Reading a minibinder interface on an ankyrin repeat protein

The target is an ankyrin repeat protein from Strongylidae, possibly a single domain of it, and the binder is a helical minibinder of 79 residues.

Target sequence: MSIELLKRAPVGLKLTRNRSSVDRPLFAVMDAKNRIPLHYAMKYGNYEPTKVLLSQPGAELCLTWRDKDEMTPLHFAAANGKNTCIEWVLRNFNKISVNRRDSKGRSAGMLSLTSLSGPYWPLIQKSNIERCDSMGRGYLHRAVYSKCEDALRRILQKCSPNVK

Starting binder: SLDELIEEARDILRRSPNGEDAGLSLQEQYERARAKVYAVVDEAQKESVTDKQEDEIERLLDQLLELYIAAPAEALAAQ

Predicted complex (target, then binder):
Amino acid sequence: MSIELLKRAPVGLKLTRNRSSVDRPLFAVMDAKNRIPLHYAMKYGNYEPTKVLLSQPGAELCLTWRDKDEMTPLHFAAANGKNTCIEWVLRNFNKISVNRRDSKGRSAGMLSLTSLSGPYWPLIQKSNIERCDSMGRGYLHRAVYSKCEDALRRILQKCSPNVK
Amino acid sequence: SLDELIEEARDILRRSPNGEDAGLSLQEQYERARAKVYAVVDEAQKESVTDKQEDEIERLLDQLLELYIAAPAEALAAQ
């Protein structure tokens, strides 16, 4: 299916307030996990499809789209260390919130911190490091598990001197 | 103030199609709401925000997303 078909509403669309996937533009059609194509483009780091899916005015709002686990496309990119896609998004869309929290209370910055590719510091720099996940664990807790040996030190430096 | 901007954005997203919004398409409603919500986001980037304010801003973005999706569907239905 071409990207241009992803931008169109289905032919013959009828007004039905209770229909979700049939009544939506193709870029907003959800699969069984409530994911749109942008979730997968960013999950796998597919840079050119990501750029195309975000090419229309207002499309940056799709970066806030939550799947069944309340994960956004940015959560998937961060968890999987797809930092080229993250860098491009942050450079081109400075009005998106990077602090959206999944069903476990985790931000994309928290997931980046413990990514197997190591933390992506430009994302973490923009993140609200004062918030905790649903278990009460914050960025400092996650820094202990990071693959980056400097992660704890850098998180401590970003925190105020009074943060424990 | 950020709280005043948040309340203005909540008000425009809450409006019914009677009164001030009578005759506006969903695309027009989206464009007006977008301006208010992005004013909130711009102001929030200039200062520290509380957890409550952050949650309210996220709720505003969720509502704006619903309008963004609905506006193209309305335009096609009007054909």

The site spans helices and loops of the target. It includes nonpolar residues such as Phe27, Leu61 and Trp65, the acidic Glu60, and the basic Lys95, Arg100 and Arg131. Helices 2 and 3 of the binder face this surface.

Every structure and every verdict on binding here is a computed prediction, not a measurement. Each round makes two swaps in the best design so far and compares the result with it. Swaps always refer to the binder, and each contact names the binder's side first and its target partner second.

Q: How does Q45G/I69D compare with the starting design in predicted affinity?

A: It falls far short, and the start is retained. Gln45 in helix 2 normally hydrogen-bonds to the backbone of target Asn94, while Ile69 in helix 3 rests against target Arg24 and Trp65. The variant cannot be placed reliably. Glycine removes a polar side chain and may loosen the helix, and aspartate puts charge beside an aromatic ring, so either could be responsible.

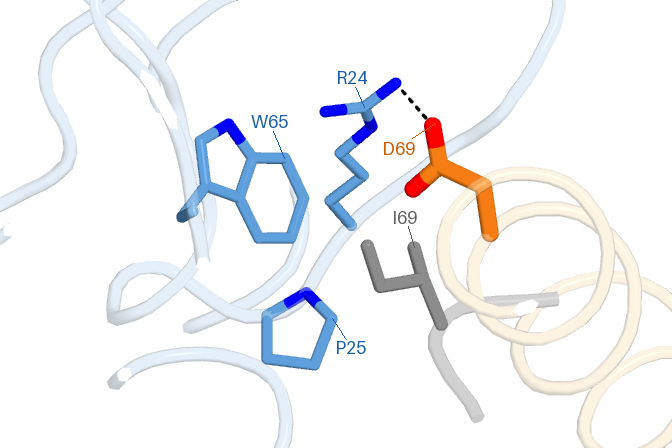
I69D near target Arg24, Pro25 and Trp65, with the old side chain gray, the new one orange and target residues blue. Each close-up shows one of several predicted models, with close polar atoms joined by dashes; a bond that most other predictions lack is treated as absent in the text.

Q: How does P17E/D51N alter modelled recognition of the target?

A: Recognition improves, and both swaps carry forward. Asn51 in helix 3 gives up aspartate's salt bridge to target Arg131 but stays against it and hydrogen-bonds to target Asn128. Glu17 in helix 1 grazes target Val11 and Lys14, where proline had no lasting partner. The binder moves, and its Glu58 loses a salt bridge to target Arg66. The amide may suit this polar spot, though the credit cannot be divided.

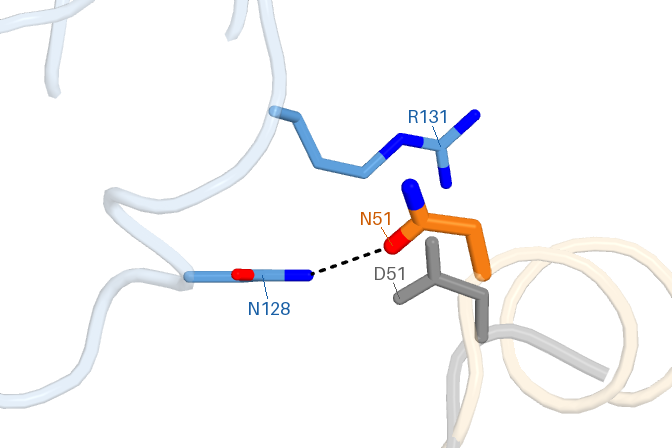
D51N with target Asn128 and Arg131.

Q: Is L26W/L65M a neutral change for predicted binding?

A: No, it is highly detrimental and is discarded. Leu65 in helix 3 covers target Leu61 and Trp65, whereas methionine reaches only the tryptophan. Position 26 in helix 2 has no stable partner either way. The binder resettles, gaining contacts with target Arg66 and Arg100 but losing the hydrogen bonds from its Tyr38 and Tyr68. Leucine's branched shape may fit this patch better.

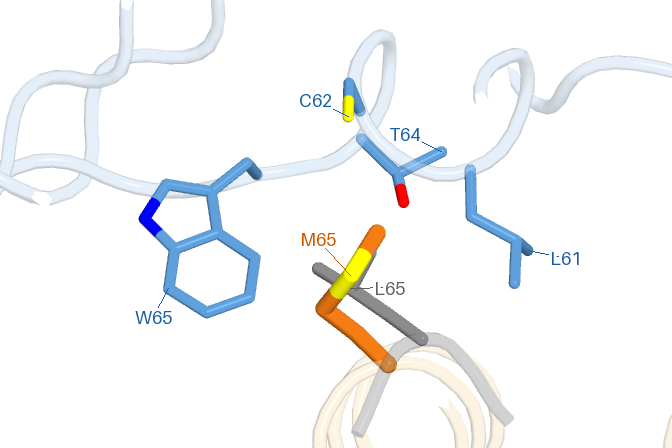
L65M with target Leu61, Cys62, Thr64 and Trp65.

Q: True or false: V41I/E58L is predicted to favor binding over the best design so far.

A: True, and both swaps are kept. Ile41 in helix 2 leans on target Lys95, as valine does. Leu58 in helix 3 gives up glutamate's hydrogen bond to target Ser97 and salt bridge to Arg100, but still lies along that arginine and makes a backbone hydrogen bond with it. In the adjusted pose, binder Asn51 adds a backbone hydrogen bond with target Arg131. Lysine and arginine have long carbon stems, which these nonpolar side chains plausibly cover.

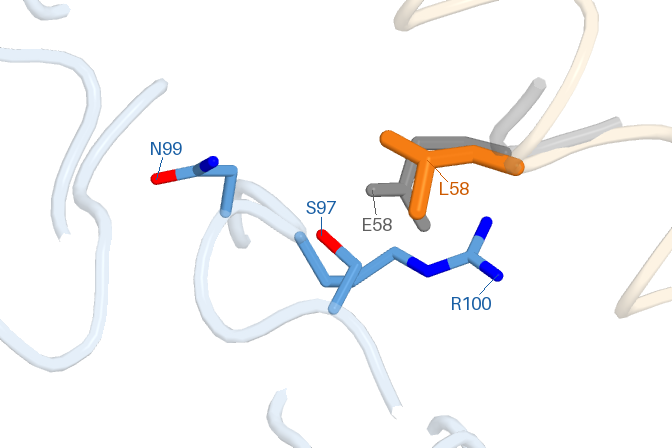
E58L with target Ser97, Asn99 and Arg100.

Q: How does E54K/E66A compare with the best design so far in expected affinity?

A: It is far weaker and is dropped. Glu54 in helix 3 hydrogen-bonds to target Asn99 and Asn128 and pairs with Arg131, while Glu66 on the same helix has no consistent partner. No dependable complex emerges for the variant. Putting a positive charge beside the arginine is the likelier cause.

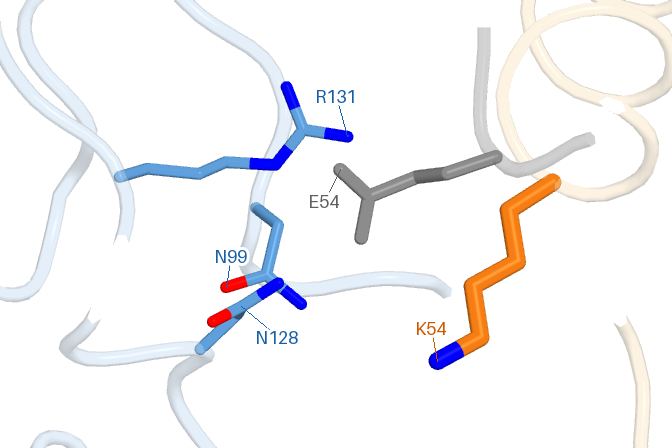
E54K with target Asn99, Asn128 and Arg131.

Q: What does D55Y/E66M do to predicted recognition?

A: Recognition worsens sharply, so neither swap stays. Asp55 in helix 3 forms a salt bridge with target Arg131, which a bulky, neutral tyrosine cannot reproduce. The variant's placement is too uncertain to read contacts from. Since binder Glu66 has no contact to lose, suspicion falls mainly on position 55.

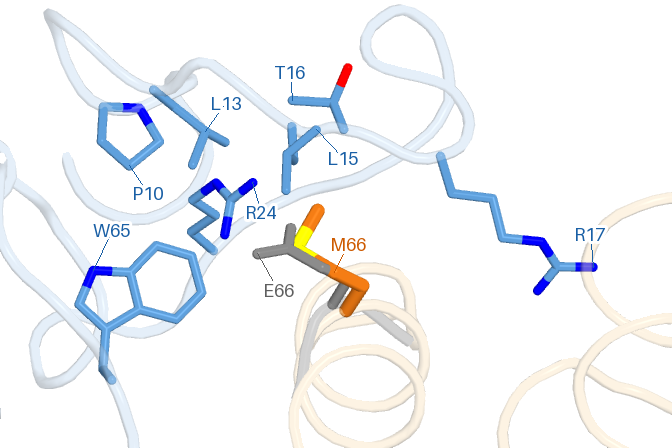
E66M with nearby target residues including Leu15, Arg24 and Trp65.

Q: Is L26F/Y38Q neutral as far as computed binding goes?

A: No, it is very harmful and is set aside. Tyr38 in helix 2 hydrogen-bonds to target Glu60 and lies against Lys95. Glutamine holds neither, and position 26 remains unengaged. The binder slides into a few new contacts, but its Ile41 and Asp42 leave target Lys95 and its Gln45 releases target Asn94. The tyrosine ring may brace this whole stretch.

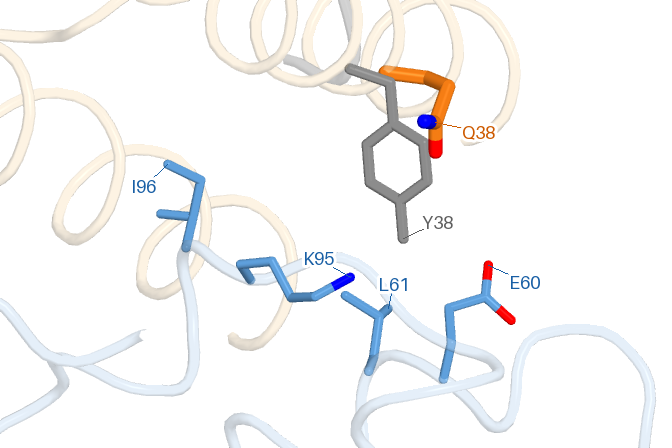
Y38Q with target Glu60, Leu61, Lys95 and Ile96.

Q: True or false: R34Y/N51L would favor binding in the model.

A: False; it would strongly disfavor binding and is not adopted. In helix 2, Arg34's salt bridge to target Glu60 becomes a hydrogen bond from tyrosine. Leu51 keeps its contacts with target Arg131 but cannot hydrogen-bond to Asn128, and the pose changes. Each swap sacrifices a polar interaction, and either loss might matter.

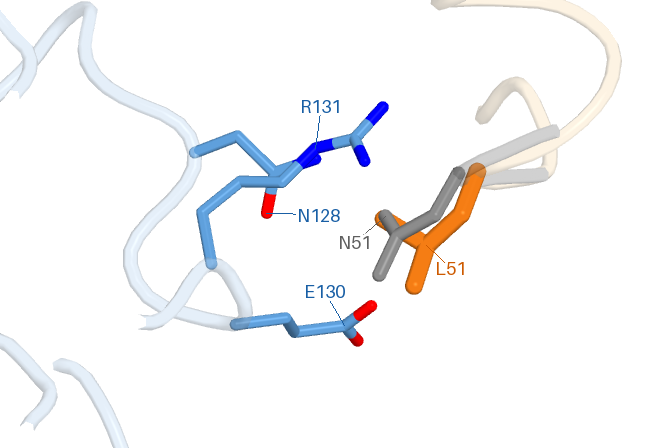
N51L with target Asn128, Glu130 and Arg131.

Q: Where does D42E/E54S stand against the best design so far in predicted affinity?

A: It stands far below and is discarded. Glu42 in helix 2 preserves aspartate's salt bridge to target Lys95. Ser54, however, loses hold of target Asn99, Asn128 and Arg131, and binder Asn51 loses its backbone hydrogen bond as the complex rearranges. Together with round 5, this suggests that position 54 needs glutamate's reach and charge.

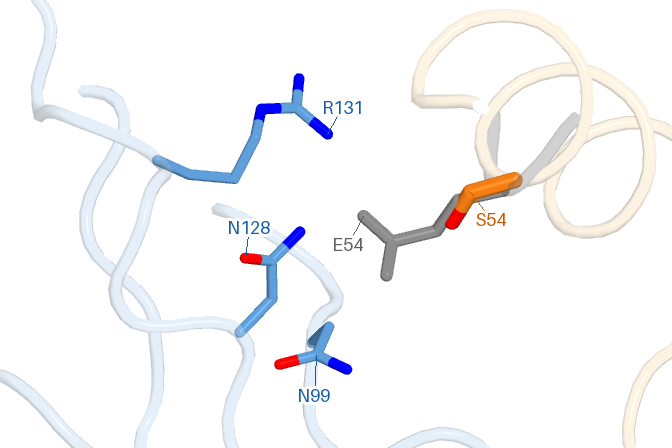
E54S with target Asn99, Asn128 and Arg131.

Q: How does E66Q/Q79L alter computed recognition?

A: Recognition is essentially unchanged, and the best design so far stands. Neither position 66 nor the binder's final residue engages the target consistently, before or after, although the pose moves. Glu66's charge seems dispensable, which supports suspecting the other swaps in rounds 5 and 6.

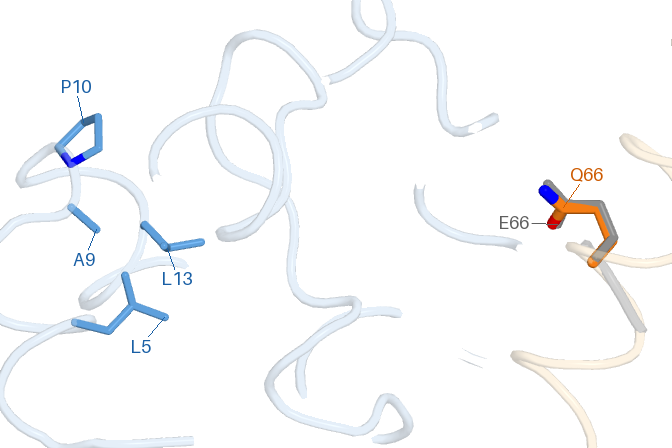
E66Q with target Leu5, Ala9, Pro10 and Leu13.

Q: Is Y38H/L58K a neutral change for expected binding?

A: No, it is severely detrimental and is dropped. The variant finds no trustworthy binding position. Histidine is shorter than Tyr38 and may fail to span target Glu60 and Lys95, while Lys58 would put positive charge against target Arg100. Either explanation is plausible.

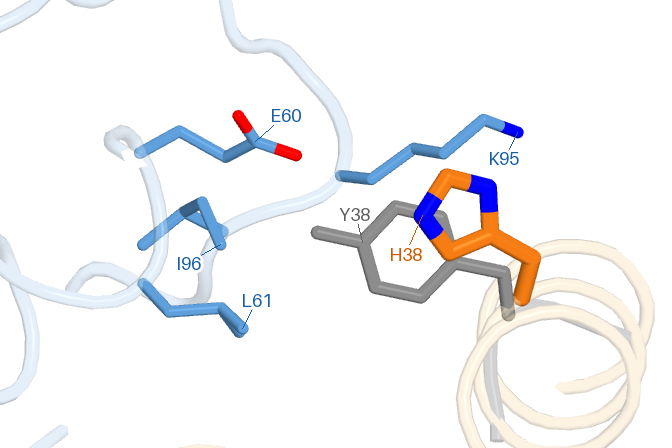
Y38H, with the variant laid onto the earlier design's pose, beside target Glu60, Leu61, Lys95 and Ile96.

Q: True or false: E17M/D55V is expected to favor binding.

A: False; it heavily disfavors binding and is not kept. Val55 only skims target Arg131, where aspartate forms a salt bridge. The binder repositions, its Asn51 losing the backbone hydrogen bond and its Glu54 fitting less closely against target Asn128. Glu17 by now has no regular partner, and methionine merely brushes target Leu13 and Lys14. As in round 6, the missing acid at 55 is the probable cause.

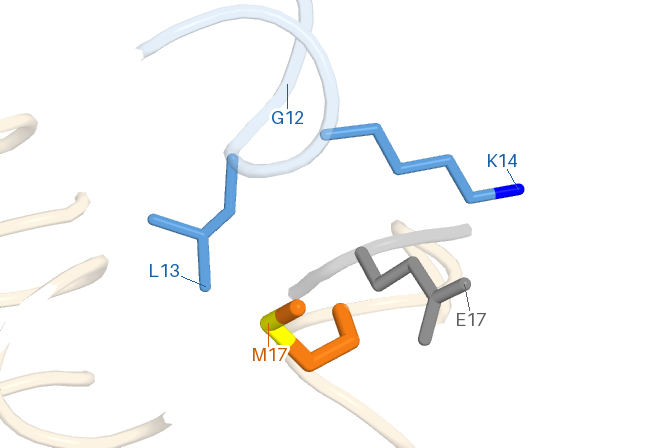
E17M with target Gly12, Leu13 and Lys14.

Q: How does L61E/P72Q compare with the best design so far in modelled affinity?

A: It outperforms it, and both swaps carry forward. The binder's Leu61, in helix 3, makes only glancing contact with target Leu61, Thr64 and Arg100, whereas glutamate forms a salt bridge with that arginine. Further along, Gln72 settles against target Phe27, which proline does not engage, and binder Ile69 reaches the same ring. Removing proline may also steady the helix, so both swaps could contribute.

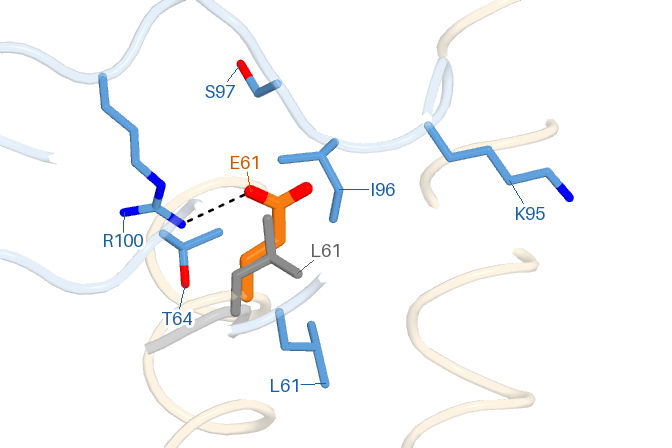
L61E with target residues including Leu61, Thr64 and Arg100.

Q: How does N51D/L65Y affect predicted recognition?

A: Recognition worsens, so both swaps are dropped. Asp51 regains the salt bridge to target Arg131 but forfeits the hydrogen bonds with it and Asn128. Tyr65 adds target Cys62 to leucine's contacts, yet the binder moves and its Ile69 leaves target Trp65. The ring may crowd the patch, and the result also fits the preference for asparagine suggested by rounds 2 and 8.

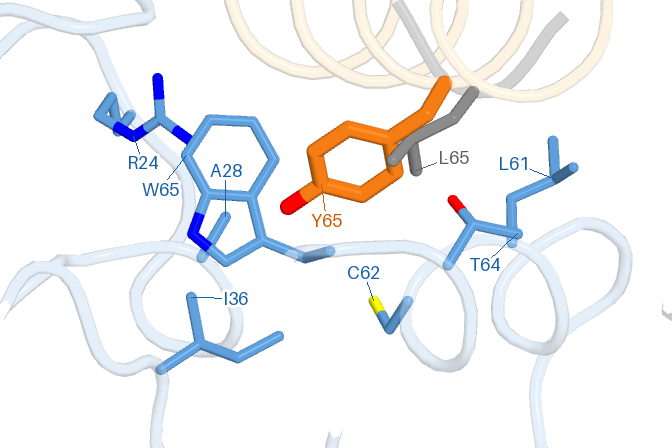
L65Y with target residues including Leu61, Cys62 and Trp65.

Q: Is Q63R/E66P neutral for predicted binding?

A: Yes, about neutral, and it is not adopted. Position 63 in helix 3 stays clear of the target with either side chain. Glu66 now lightly touches target Lys14 and Leu15, while proline rests against target Pro10 and Val11. Proline often disrupts helices, but no net cost appears here.

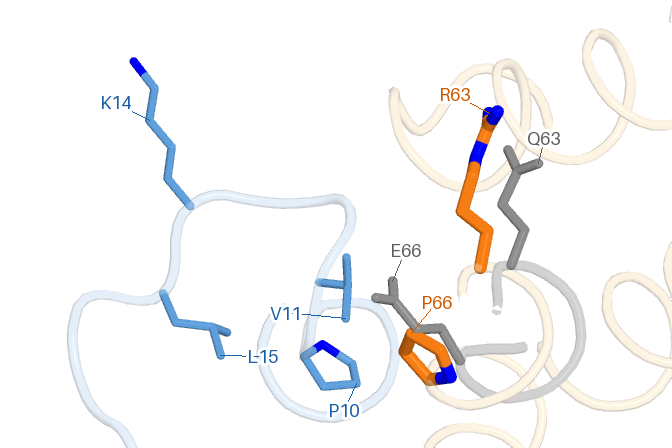
E66P and Q63R with target Pro10, Val11, Lys14 and Leu15.

Q: True or false: L26Y/E43Q would favor modelled binding.

A: False; binding would be largely unaffected, and the swaps are left behind. Tyr26 gains contact with target Leu13, while position 43 in helix 2 has no partner either way. The binder's Ile69 slips off target Ala28 as the pose adjusts. An aromatic ring is tolerated at 26 here, which points, without proof, to L65M and Y38Q in rounds 3 and 7.

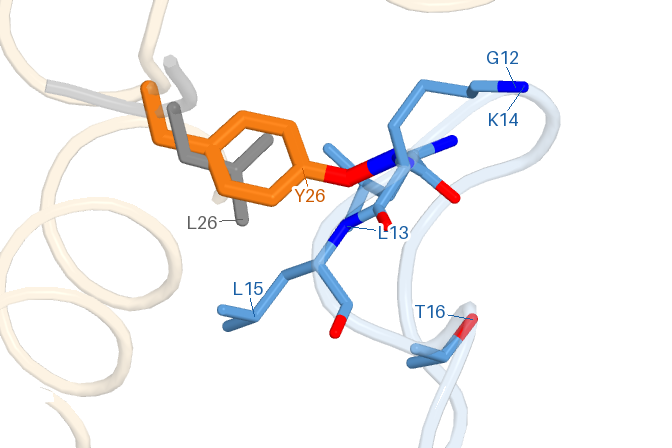
L26Y with target residues Gly12 through Thr16.

Q: How does E66P/Y68F compare with the best design so far in predicted affinity?

A: It matches closely and does not replace it. Phe68 in helix 3 keeps tyrosine's contacts with target Phe27, Gly58, Ala59 and Leu61, but lacks the hydrogen bond to the Ala59 backbone. Pro66 finds no lasting partner this time, and binder Gln72 leaves target Phe27. The ring at 68 appears to matter more than its hydroxyl.

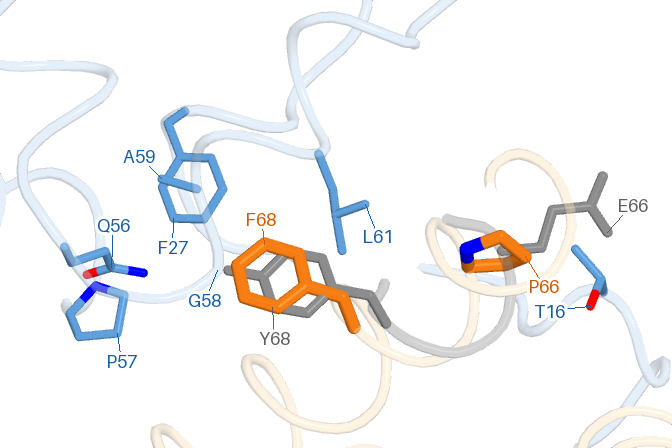
Y68F and E66P with target residues including Phe27, Gly58, Ala59 and Leu61.

The best design overall comes from round 13 and carries P17E/V41I/D51N/E58L/L61E/P72Q. It is predicted to bind far better than the start, with a confidently modelled interface.

Final binder: SLDELIEEARDILRRSENGEDAGLSLQEQYERARAKVYAVIDEAQKESVTNKQEDEILRLEDQLLELYIAAQAEALAAQ

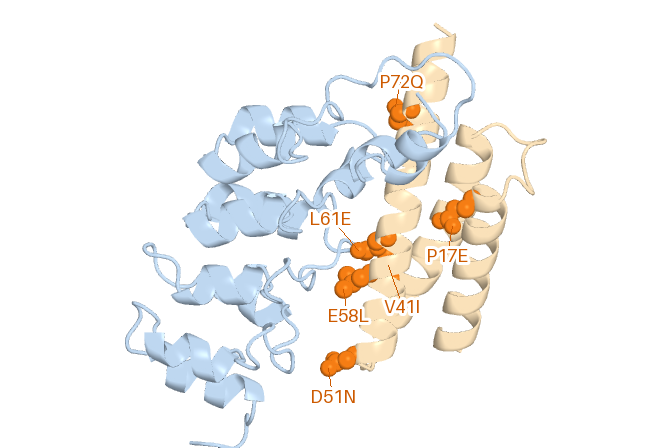
The final complex, with the target pale blue, the binder pale orange and side chains that differ from the start as orange spheres.

What this target wants must be inferred from paired swaps, but the predictions favor a fairly consistent pattern. On binder helix 3, they favor acids facing the target's arginines: Glu54 and Asp55 at Arg131, Glu61 at Arg100, and Asp62 at Arg66 and Arg100. Among these, binder position 51 does best with a neutral amide that can reach target Asn128, and position 58 with leucine along target Arg100.

Further along that helix, binder Leu64, Leu65, an aromatic ring at 68 and Ile69 cover the patch formed by target Phe27, Leu61 and Trp65, with binder Gln72 at its edge. On helix 2, the favored arrangement has Arg34 and Tyr38 facing target Glu60, Ile41 and an acid at 42 against target Lys95, and Gln45 at the target's Asn94 backbone.

The predictions argue against lysine at binder positions 54 or 58, removing the acids at 54 or 55, shrinking Tyr38, replacing Leu65 with methionine or tyrosine, and putting charge at 69. Positions 43, 63, 66 and 79 appear tolerant but show little promise of gain.